# Side-chain changes in a minibinder against a DUF2493 protein

The starting design was a helical, 79-residue minibinder that laid its first two helices against a DUF2493 domain-containing protein from a Dependentiae bacterium.

Target sequence: MDKIIVAGGRDFDDYFMVCLTLERRFAINDEIVSGGAKGADALGERYAHEQATNFRRFPADWDRYGKGAGWRRNKEMAEYADVLIAFWDGKSTGTRSMIHLALKHGLEVHVYRYGPKT

Starting binder: MSEEERERELRKLGAAVEALDTIINILPYTPEHEDFVEELAEIIMAVAYELGDPDAFSKALALRRAFERRVDEEERRRR

Co-folded model of the target and the binder:
């Protein structure tokens, strides 16, 4: 049983890609892990709901920690999870940070590009 | 480490190298992104060294150097 973070840009809206990538990696009794943001996070939550998977959300406490809340939440997820599936346009700094944290914490990391090529 | 655990760690290492390959094809060729690519490559190379995987180590180093060369080329073209 693996705990799988689905993360990425807040403007990512390709649910078909989420389904395709998870179908290839997500096994019976695996858990979807979400940071609760818009975009990729929300699509991961949608997948968890529609496929009735195990699920855990790590919300950021913006009221308490301000600008650092997202990083704190991402670090908690990296400490908890086993796998990161990230959808990245090369611009999202939150996704950049999540990828870095995941590699530092020894997670299995998969990165999928979306948006115009650079 | 068990044989099964070692196989899992080697698969994670392979995924990390593929992720780095994807990242260097996403990012613009700027000095700022060069620092990020270097950090990721160093993490991956350290794991490759610990696991005794010279092919993964060599691939990560080559990807880092390829990005560095493209940054240098792009900086010259802009100047």
């Amino acid at each position: 049983m693996d705990k799988i973070i689905v993360a990425g840009g807040r403007d990512f809206d390709d649910y078909f890609m989420v389904c395709l990538t998870l179908e290839r990696r997500f096994a019976i009794n695996d858990e979807i892990v979400s940071g609760g943001a818009k975009g990729a996070d929300a699509l991961g939550e949608r997948y968890a709901h529609e496929q009735a998977t195990n699920f855990r959300r790590f919300p950021a406490d913006w009221d308490r920690y301000g600008k650092g809340a997202g990083w704190r939440r991402n670090k908690e997820m990296a400490e908890y999870a086993d796998v990161l599936i990230a959808f990245w346009d090369g611009k999202s700094t939150g996704t950049r940070s999540m990828i870095h944290l995941a590699l530092k914490h020894g997670l299995e990391v998969h990165v999928y590009r979306y948006g115009p090529k650079t | 480490m068990s044989e099964e655990e070692r196989e899992r760690e080697l698969r994670k290492l392979g995924a990390a190298v593929e992720a780095l390959d994807t990242i260097i094809n996403i990012l613009p060729y700027t000095p700022e992104h060069e620092d990020f690519v270097e950090e990721l490559a160093e993490i991956i190379m350290a794991v490759a060294y610990e696991l005794g995987d010279p092919d993964a180590f060599s691939k990560a180093l080559a990807l880092r150097r390829a990005f560095e060369r493209r940054v240098d080329e792009e900086e010259r073209r802009r100047r």

Along helix 1 and the following loop, Ala19, Thr22, Ile23, Ile26 and Leu27 covered the target's Trp88, Gly90, Val109, Val111 and Arg113. Nearer the binder's N-terminus, Arg8 formed a salt bridge with target Asp2, and Lys12 hydrogen-bonded to the backbone of target Gly106. From helix 2, Phe36, Leu40 and Ile43 met the target helix bearing Arg96, His100, Leu103 and Lys104.

All structures and binding outcomes here were computed, with nothing measured experimentally. Each mutant was built on, and compared with, the best design so far, called the incumbent.

## Alanine 46 to glycine

Taken alone, this mutant was predicted to bind more tightly than the starting design, and it became the incumbent. Neither residue at this helix 2 position kept a steady contact with the target, so the contacts did not explain the gain.

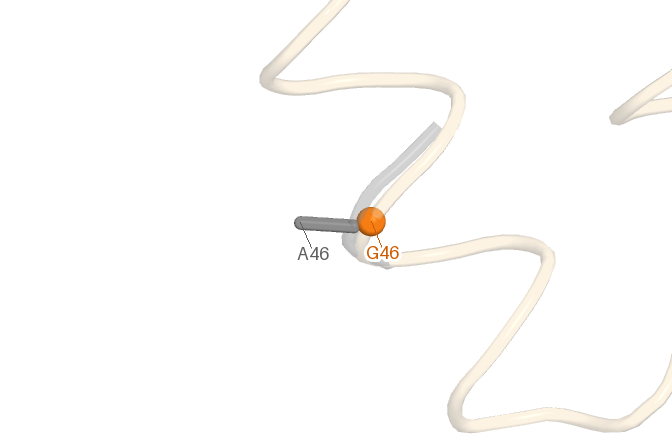
Alanine 46 to glycine, with the old side chain gray and the new one orange; target residues, blue in close-ups, are too distant to appear here. Throughout, dashed lines are the polar contacts of just the one model drawn; a bond that most other predictions lack is treated as absent in the text.

## Lysine 12 to arginine, alanine 19 to arginine, isoleucine 26 to phenylalanine

These changes were expected to lower affinity sharply, and the mutant could not be placed reliably on the target. Ala19 had sat against target Val109 and Val111, plausibly a poor spot for a long, charged side chain, but no change was tested separately.

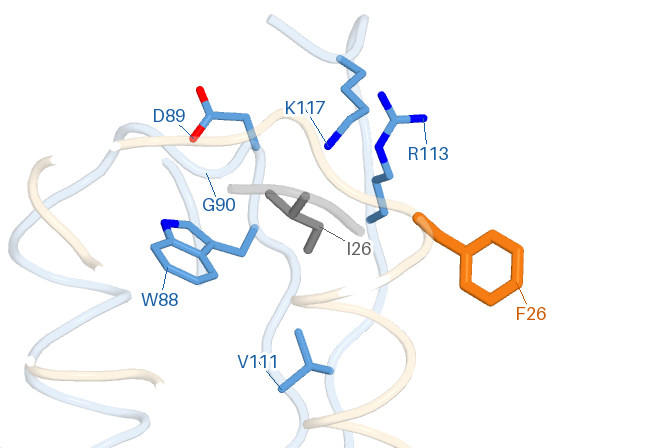
Isoleucine 26 to phenylalanine, laid onto the earlier design's pose near target Trp88, Gly90 and Arg113.

## Threonine 22 to tryptophan

With tryptophan introduced, the computed verdict was severe impairment. Threonine had rested on target Val111; tryptophan only grazed it, and binder Ala19 lost its contact with that valine too. The indole was probably too bulky to let helix 1 sit closely.

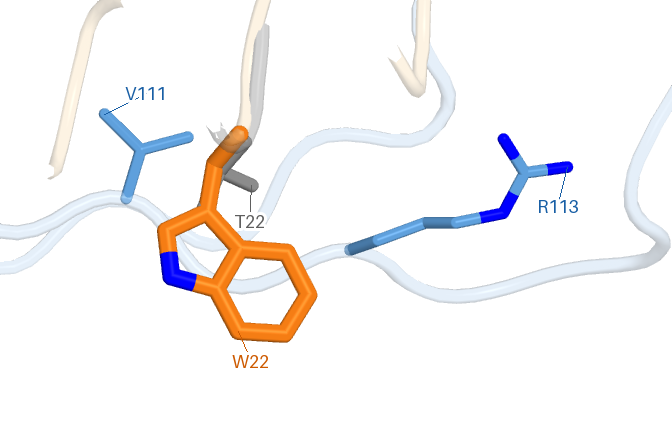
Threonine 22 to tryptophan, beside target Val111 and Arg113.

## Leucine 27 to methionine

Predicted binding with methionine worsened. The loop leucine had touched target Trp88 and Gly90, whereas methionine kept only Trp88. Binder Ile26 gained contact with Trp88, apparently without making up the difference. Branched leucine may have filled this corner better than a flexible, unbranched chain.

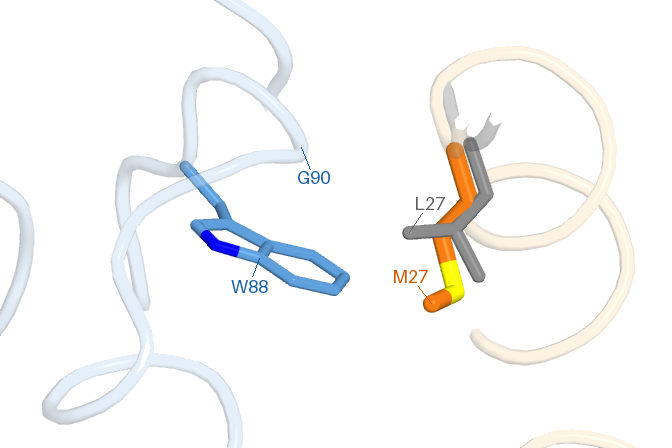
Leucine 27 to methionine, with target Trp88 and Gly90.

## Asparagine 25 to tryptophan, isoleucine 43 to leucine

This mutant was predicted to bind far less tightly than the incumbent. Position 25 still only brushed target Arg113, and position 43 still lay against target Leu103 and Lys104. The contacts revealed neither the cause nor the change responsible.

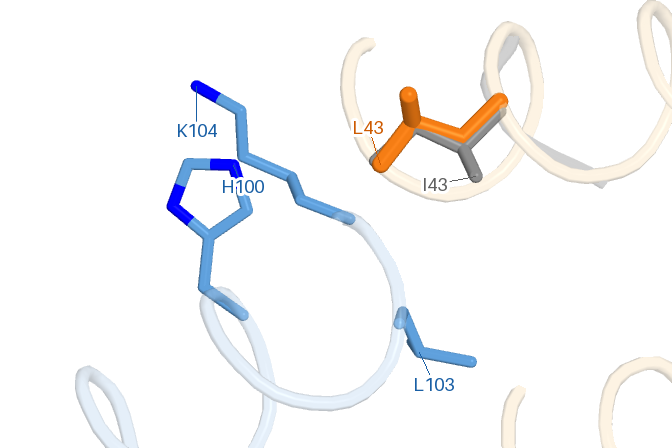
Isoleucine 43 to leucine, near target His100, Leu103 and Lys104.

## Alanine 15 to glutamine, leucine 27 to lysine, glutamate 39 to isoleucine

Together these were expected to cut affinity heavily, and no trustworthy bound arrangement emerged. Ala15 and Glu39 had made only glancing contacts. Putting a charge where Leu27 had met target Trp88 was one possible cause, though unproven.

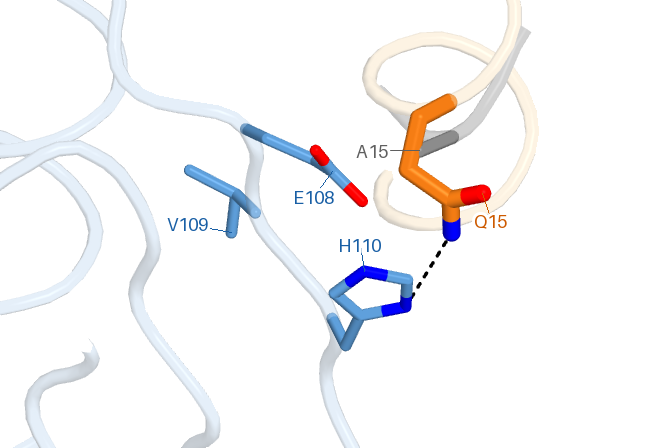
Alanine 15 to glutamine, with target Glu108, Val109 and His110.

## Histidine 33 to asparagine, glutamate 75 to methionine

The computed verdict for this pair was improvement, and both changes joined Gly46 in the incumbent. His33 had made no lasting contact, whereas Asn33 hydrogen-bonded to target Arg96, a natural donor for an amide oxygen. Position 75, on helix 3, stayed out of contact. That made Asn33 the likelier contributor, although it was never isolated.

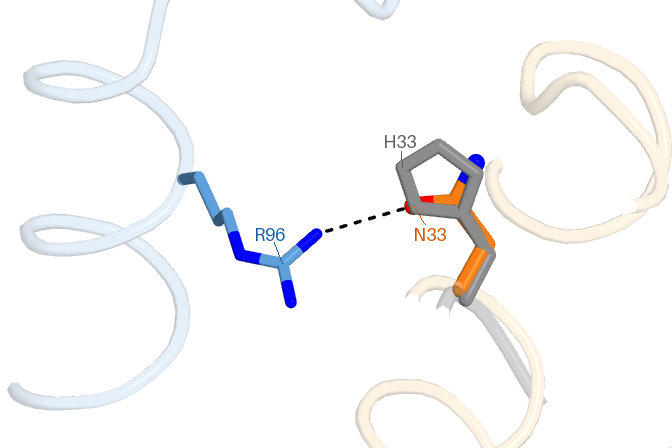
Histidine 33 to asparagine, beside target Arg96.

## Arginine 8 to lysine, alanine 16 to tyrosine, leucine 40 to tyrosine

Modelled binding worsened greatly. Tyr16 reached target Leu103, Leu107 and Val109 and hydrogen-bonded to the Leu107 backbone, where alanine had hardly made contact. However, Lys8 lost the salt bridge to target Asp2, Tyr40 left target His100, and binder Ile43 left target Lys104. The larger rings may have disturbed the fit despite adding contacts.

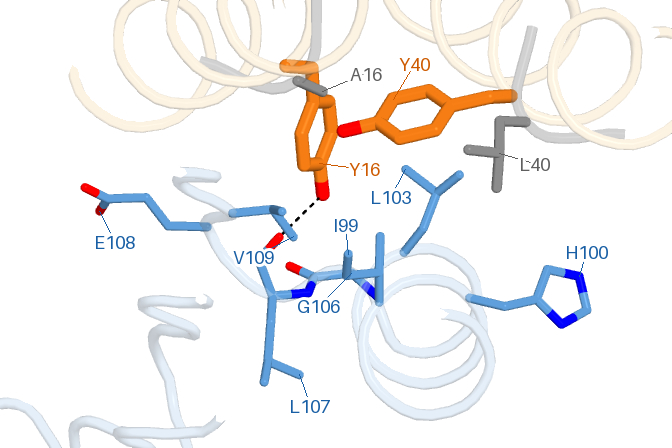
Alanine 16 to tyrosine and leucine 40 to tyrosine, near target His100, Leu103, Leu107 and Val109.

## Isoleucine 26 to methionine, phenylalanine 36 to tyrosine

This mutant was predicted to bind about as tightly as the incumbent, which stayed in place. Met26 added target Trp88 and Gly90 to the existing Arg113 contact, and Tyr36 traded target His100 for a hydrogen bond to the Arg96 backbone. The binder's backbone gained a bond from Glu32 to target Arg96 but lost one from Asn25 to target Arg113, so gains and losses may have cancelled.

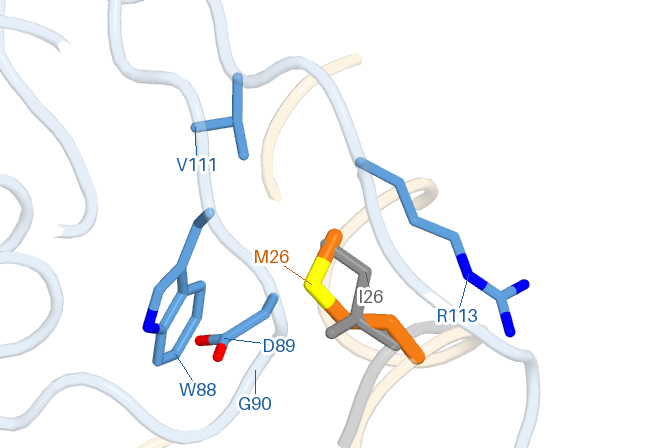
Isoleucine 26 to methionine, with target Trp88, Gly90 and Arg113.

## Arginine 8 to lysine, alanine 16 to leucine

This pair was expected to lower affinity steeply. Leu16 settled against target Leu103 and Val109, but the shorter lysine again failed to bridge to target Asp2. Either the lost bridge or crowding at position 16 could have been responsible.

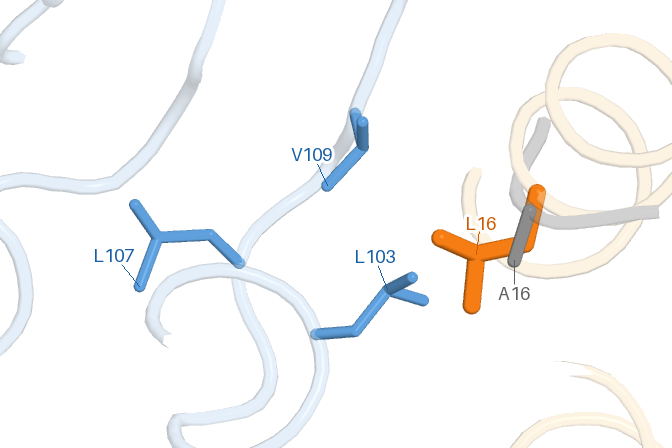
Alanine 16 to leucine, near target Leu103, Leu107 and Val109.

## Phenylalanine 36 to tyrosine

With tyrosine alone, the computed verdict was essentially no change, and the incumbent stood. The ring stayed against target Trp88 and Arg96, gaining a hydrogen bond to the Arg96 backbone while losing His100. It looked like an even trade.

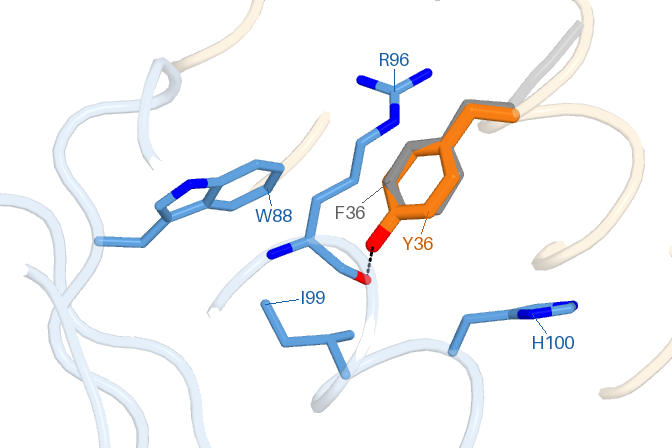
Phenylalanine 36 to tyrosine, with target Trp88, Arg96 and His100.

## Arginine 8 to tyrosine, isoleucine 43 to aspartate

Predicted binding deteriorated badly. Asp43 formed a salt bridge with target Lys104 but gave up isoleucine's nonpolar contacts, including target Leu103. Tyr8 lost the bridge to target Asp2, and binder Arg11 paired with target Glu108 while approaching the like charge of target Arg25. Binder Leu27 and Phe36 also lost contacts, suggesting a wider shift.

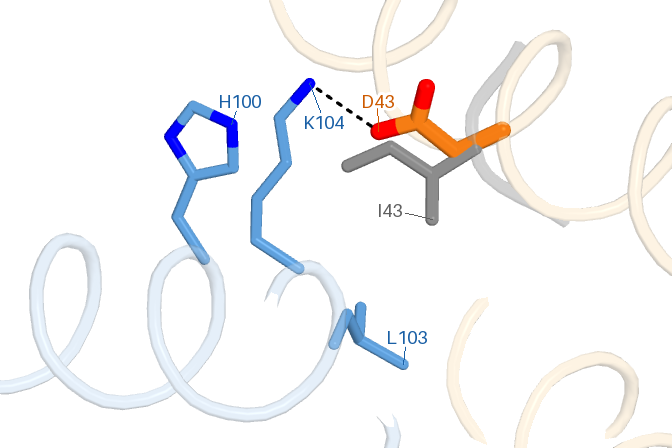
Isoleucine 43 to aspartate, beside target His100, Leu103 and Lys104.

## Isoleucine 26 to methionine, phenylalanine 36 to tyrosine, tyrosine 49 to glutamate

This mutant was predicted to bind more tightly than the incumbent, and all three changes were carried forward. Met26 again spanned target Trp88, Gly90 and Arg113, while Tyr36 and the Glu32 backbone hydrogen-bonded to target Arg96. Since the first two changes together had been neutral, Glu49 appeared to make the difference in this background. Like Tyr49, it had no stable target contact, leaving the mechanism unexplained.

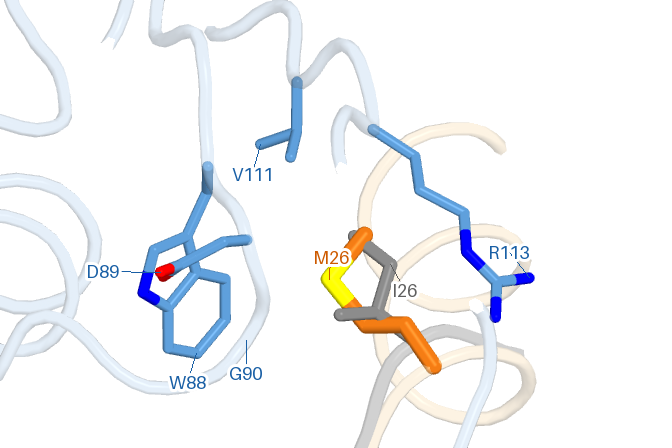
Isoleucine 26 to methionine, near target Trp88, Gly90, Val111 and Arg113.

## Alanine 15 to tryptophan, tyrosine 36 to glutamate, isoleucine 43 to tyrosine

These changes were expected to reduce affinity drastically. Trp15 leaned on target Glu108 and His110, and Tyr43 bonded to the backbone of target Leu103. Glu36 made polar links to target Arg96 and His100 but abandoned Trp88. Binder Ala19 and Ile23 also came off target Val111, and Leu27 off target Gly90. The new interactions seemingly could not replace that nonpolar fit.

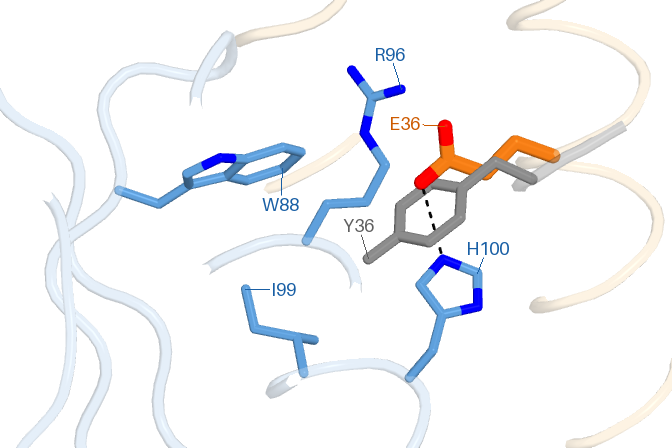
Tyrosine 36 to glutamate, with target Trp88, Arg96 and His100.

## Alanine 15 to valine, leucine 40 to glutamine

The computed verdict was a large impairment, with the binder's placement too uncertain to read contacts. Leu40 had covered target His100 and Leu103, which a polar amide might do poorly, though added bulk at position 15 could also have mattered.

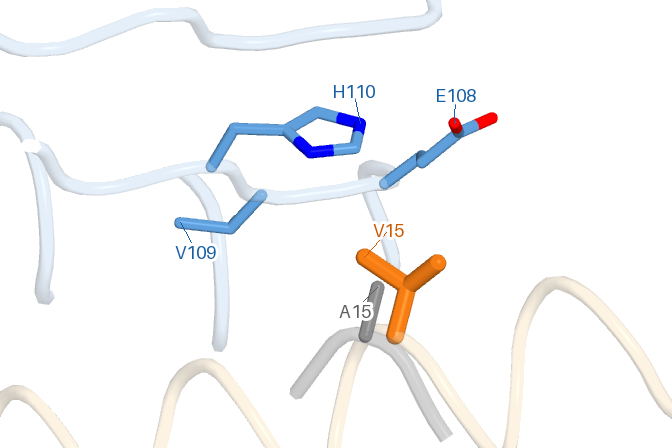
Alanine 15 to valine, near target Glu108, Val109 and His110.

## Threonine 22 to valine, glutamate 68 to methionine

This mutant was predicted to bind about as well as the incumbent and was not adopted. Valine, shaped much like threonine, kept the contact with target Val111, suggesting that the hydroxyl was dispensable. Position 68, on helix 3, remained out of contact.

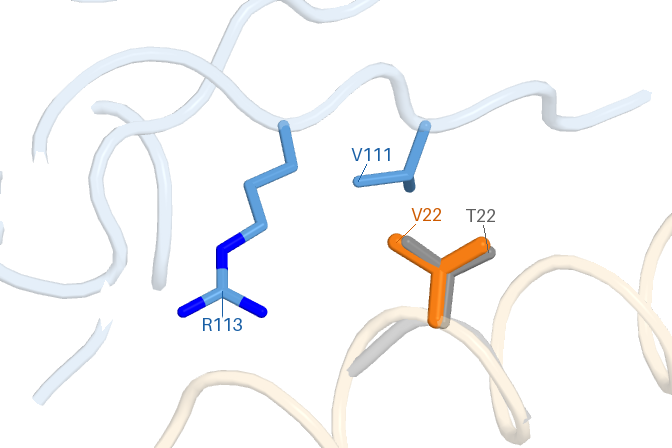
Threonine 22 to valine, with target Val111 and Arg113.

## Threonine 22 to leucine

Leucine was expected to leave affinity roughly intact, so the incumbent remained. It met target Val111 as threonine had, although binder Ile23 lost touch with that valine. The site seemed to tolerate moderate growth without rewarding it.

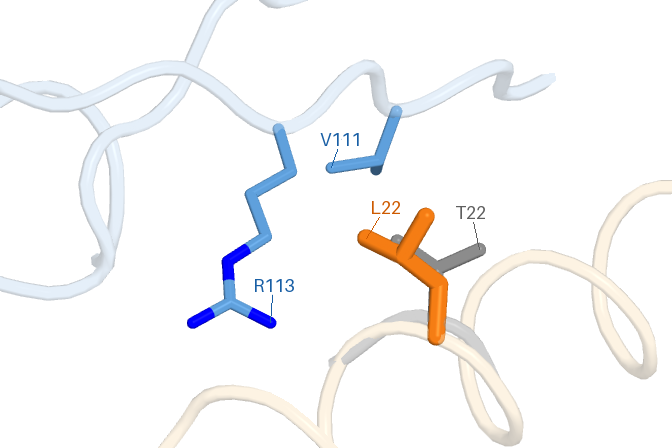
Threonine 22 to leucine, beside target Val111 and Arg113.

## The resulting design and the target's preferences

The best design carried Met26, Asn33, Tyr36, Gly46, Glu49 and Met75. It was predicted to bind far better than the start, with a confidently modelled interface.

Final binder: MSEEERERELRKLGAAVEALDTIINMLPYTPENEDYVEELAEIIMGVAEELGDPDAFSKALALRRAFERRVDEEMRRRR

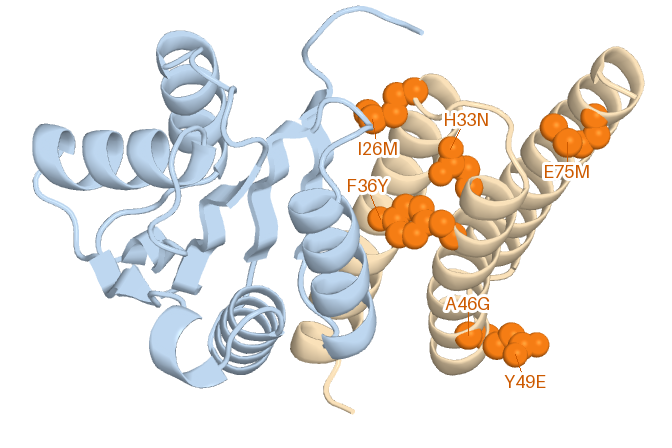
The whole final complex, with the target pale blue, the binder pale orange and side chains that differ from the start as orange spheres.

The predictions favored a close, largely nonpolar fit over target Trp88, Gly90 and Val111. The binder supplied this with small Ala19, a modest side chain at 22 (threonine, valine or leucine), Ile23, methionine or isoleucine at 26, and leucine rather than methionine at 27. Against the target helix, they favored an aromatic ring at 36 and aliphatic Leu40 and Ile43. Polar bonds flanked this core, from binder Lys12 to target Gly106 and from binder Glu32, Asn33 and Tyr36 to target Arg96. Gly46 and Glu49 were favored without any steady target contact.

The clearest thing to avoid was tryptophan at 22. Enlarging Ala15, Ala16 or Ala19, or putting charged or strongly polar side chains at 27, 36, 40 or 43, also went with much weaker predicted binding, though only in combinations. The same held for replacing Arg8, even though its salt bridge was absent from the final interface. Overall, the predictions favored preserving the nonpolar core over adding contacts at its expense.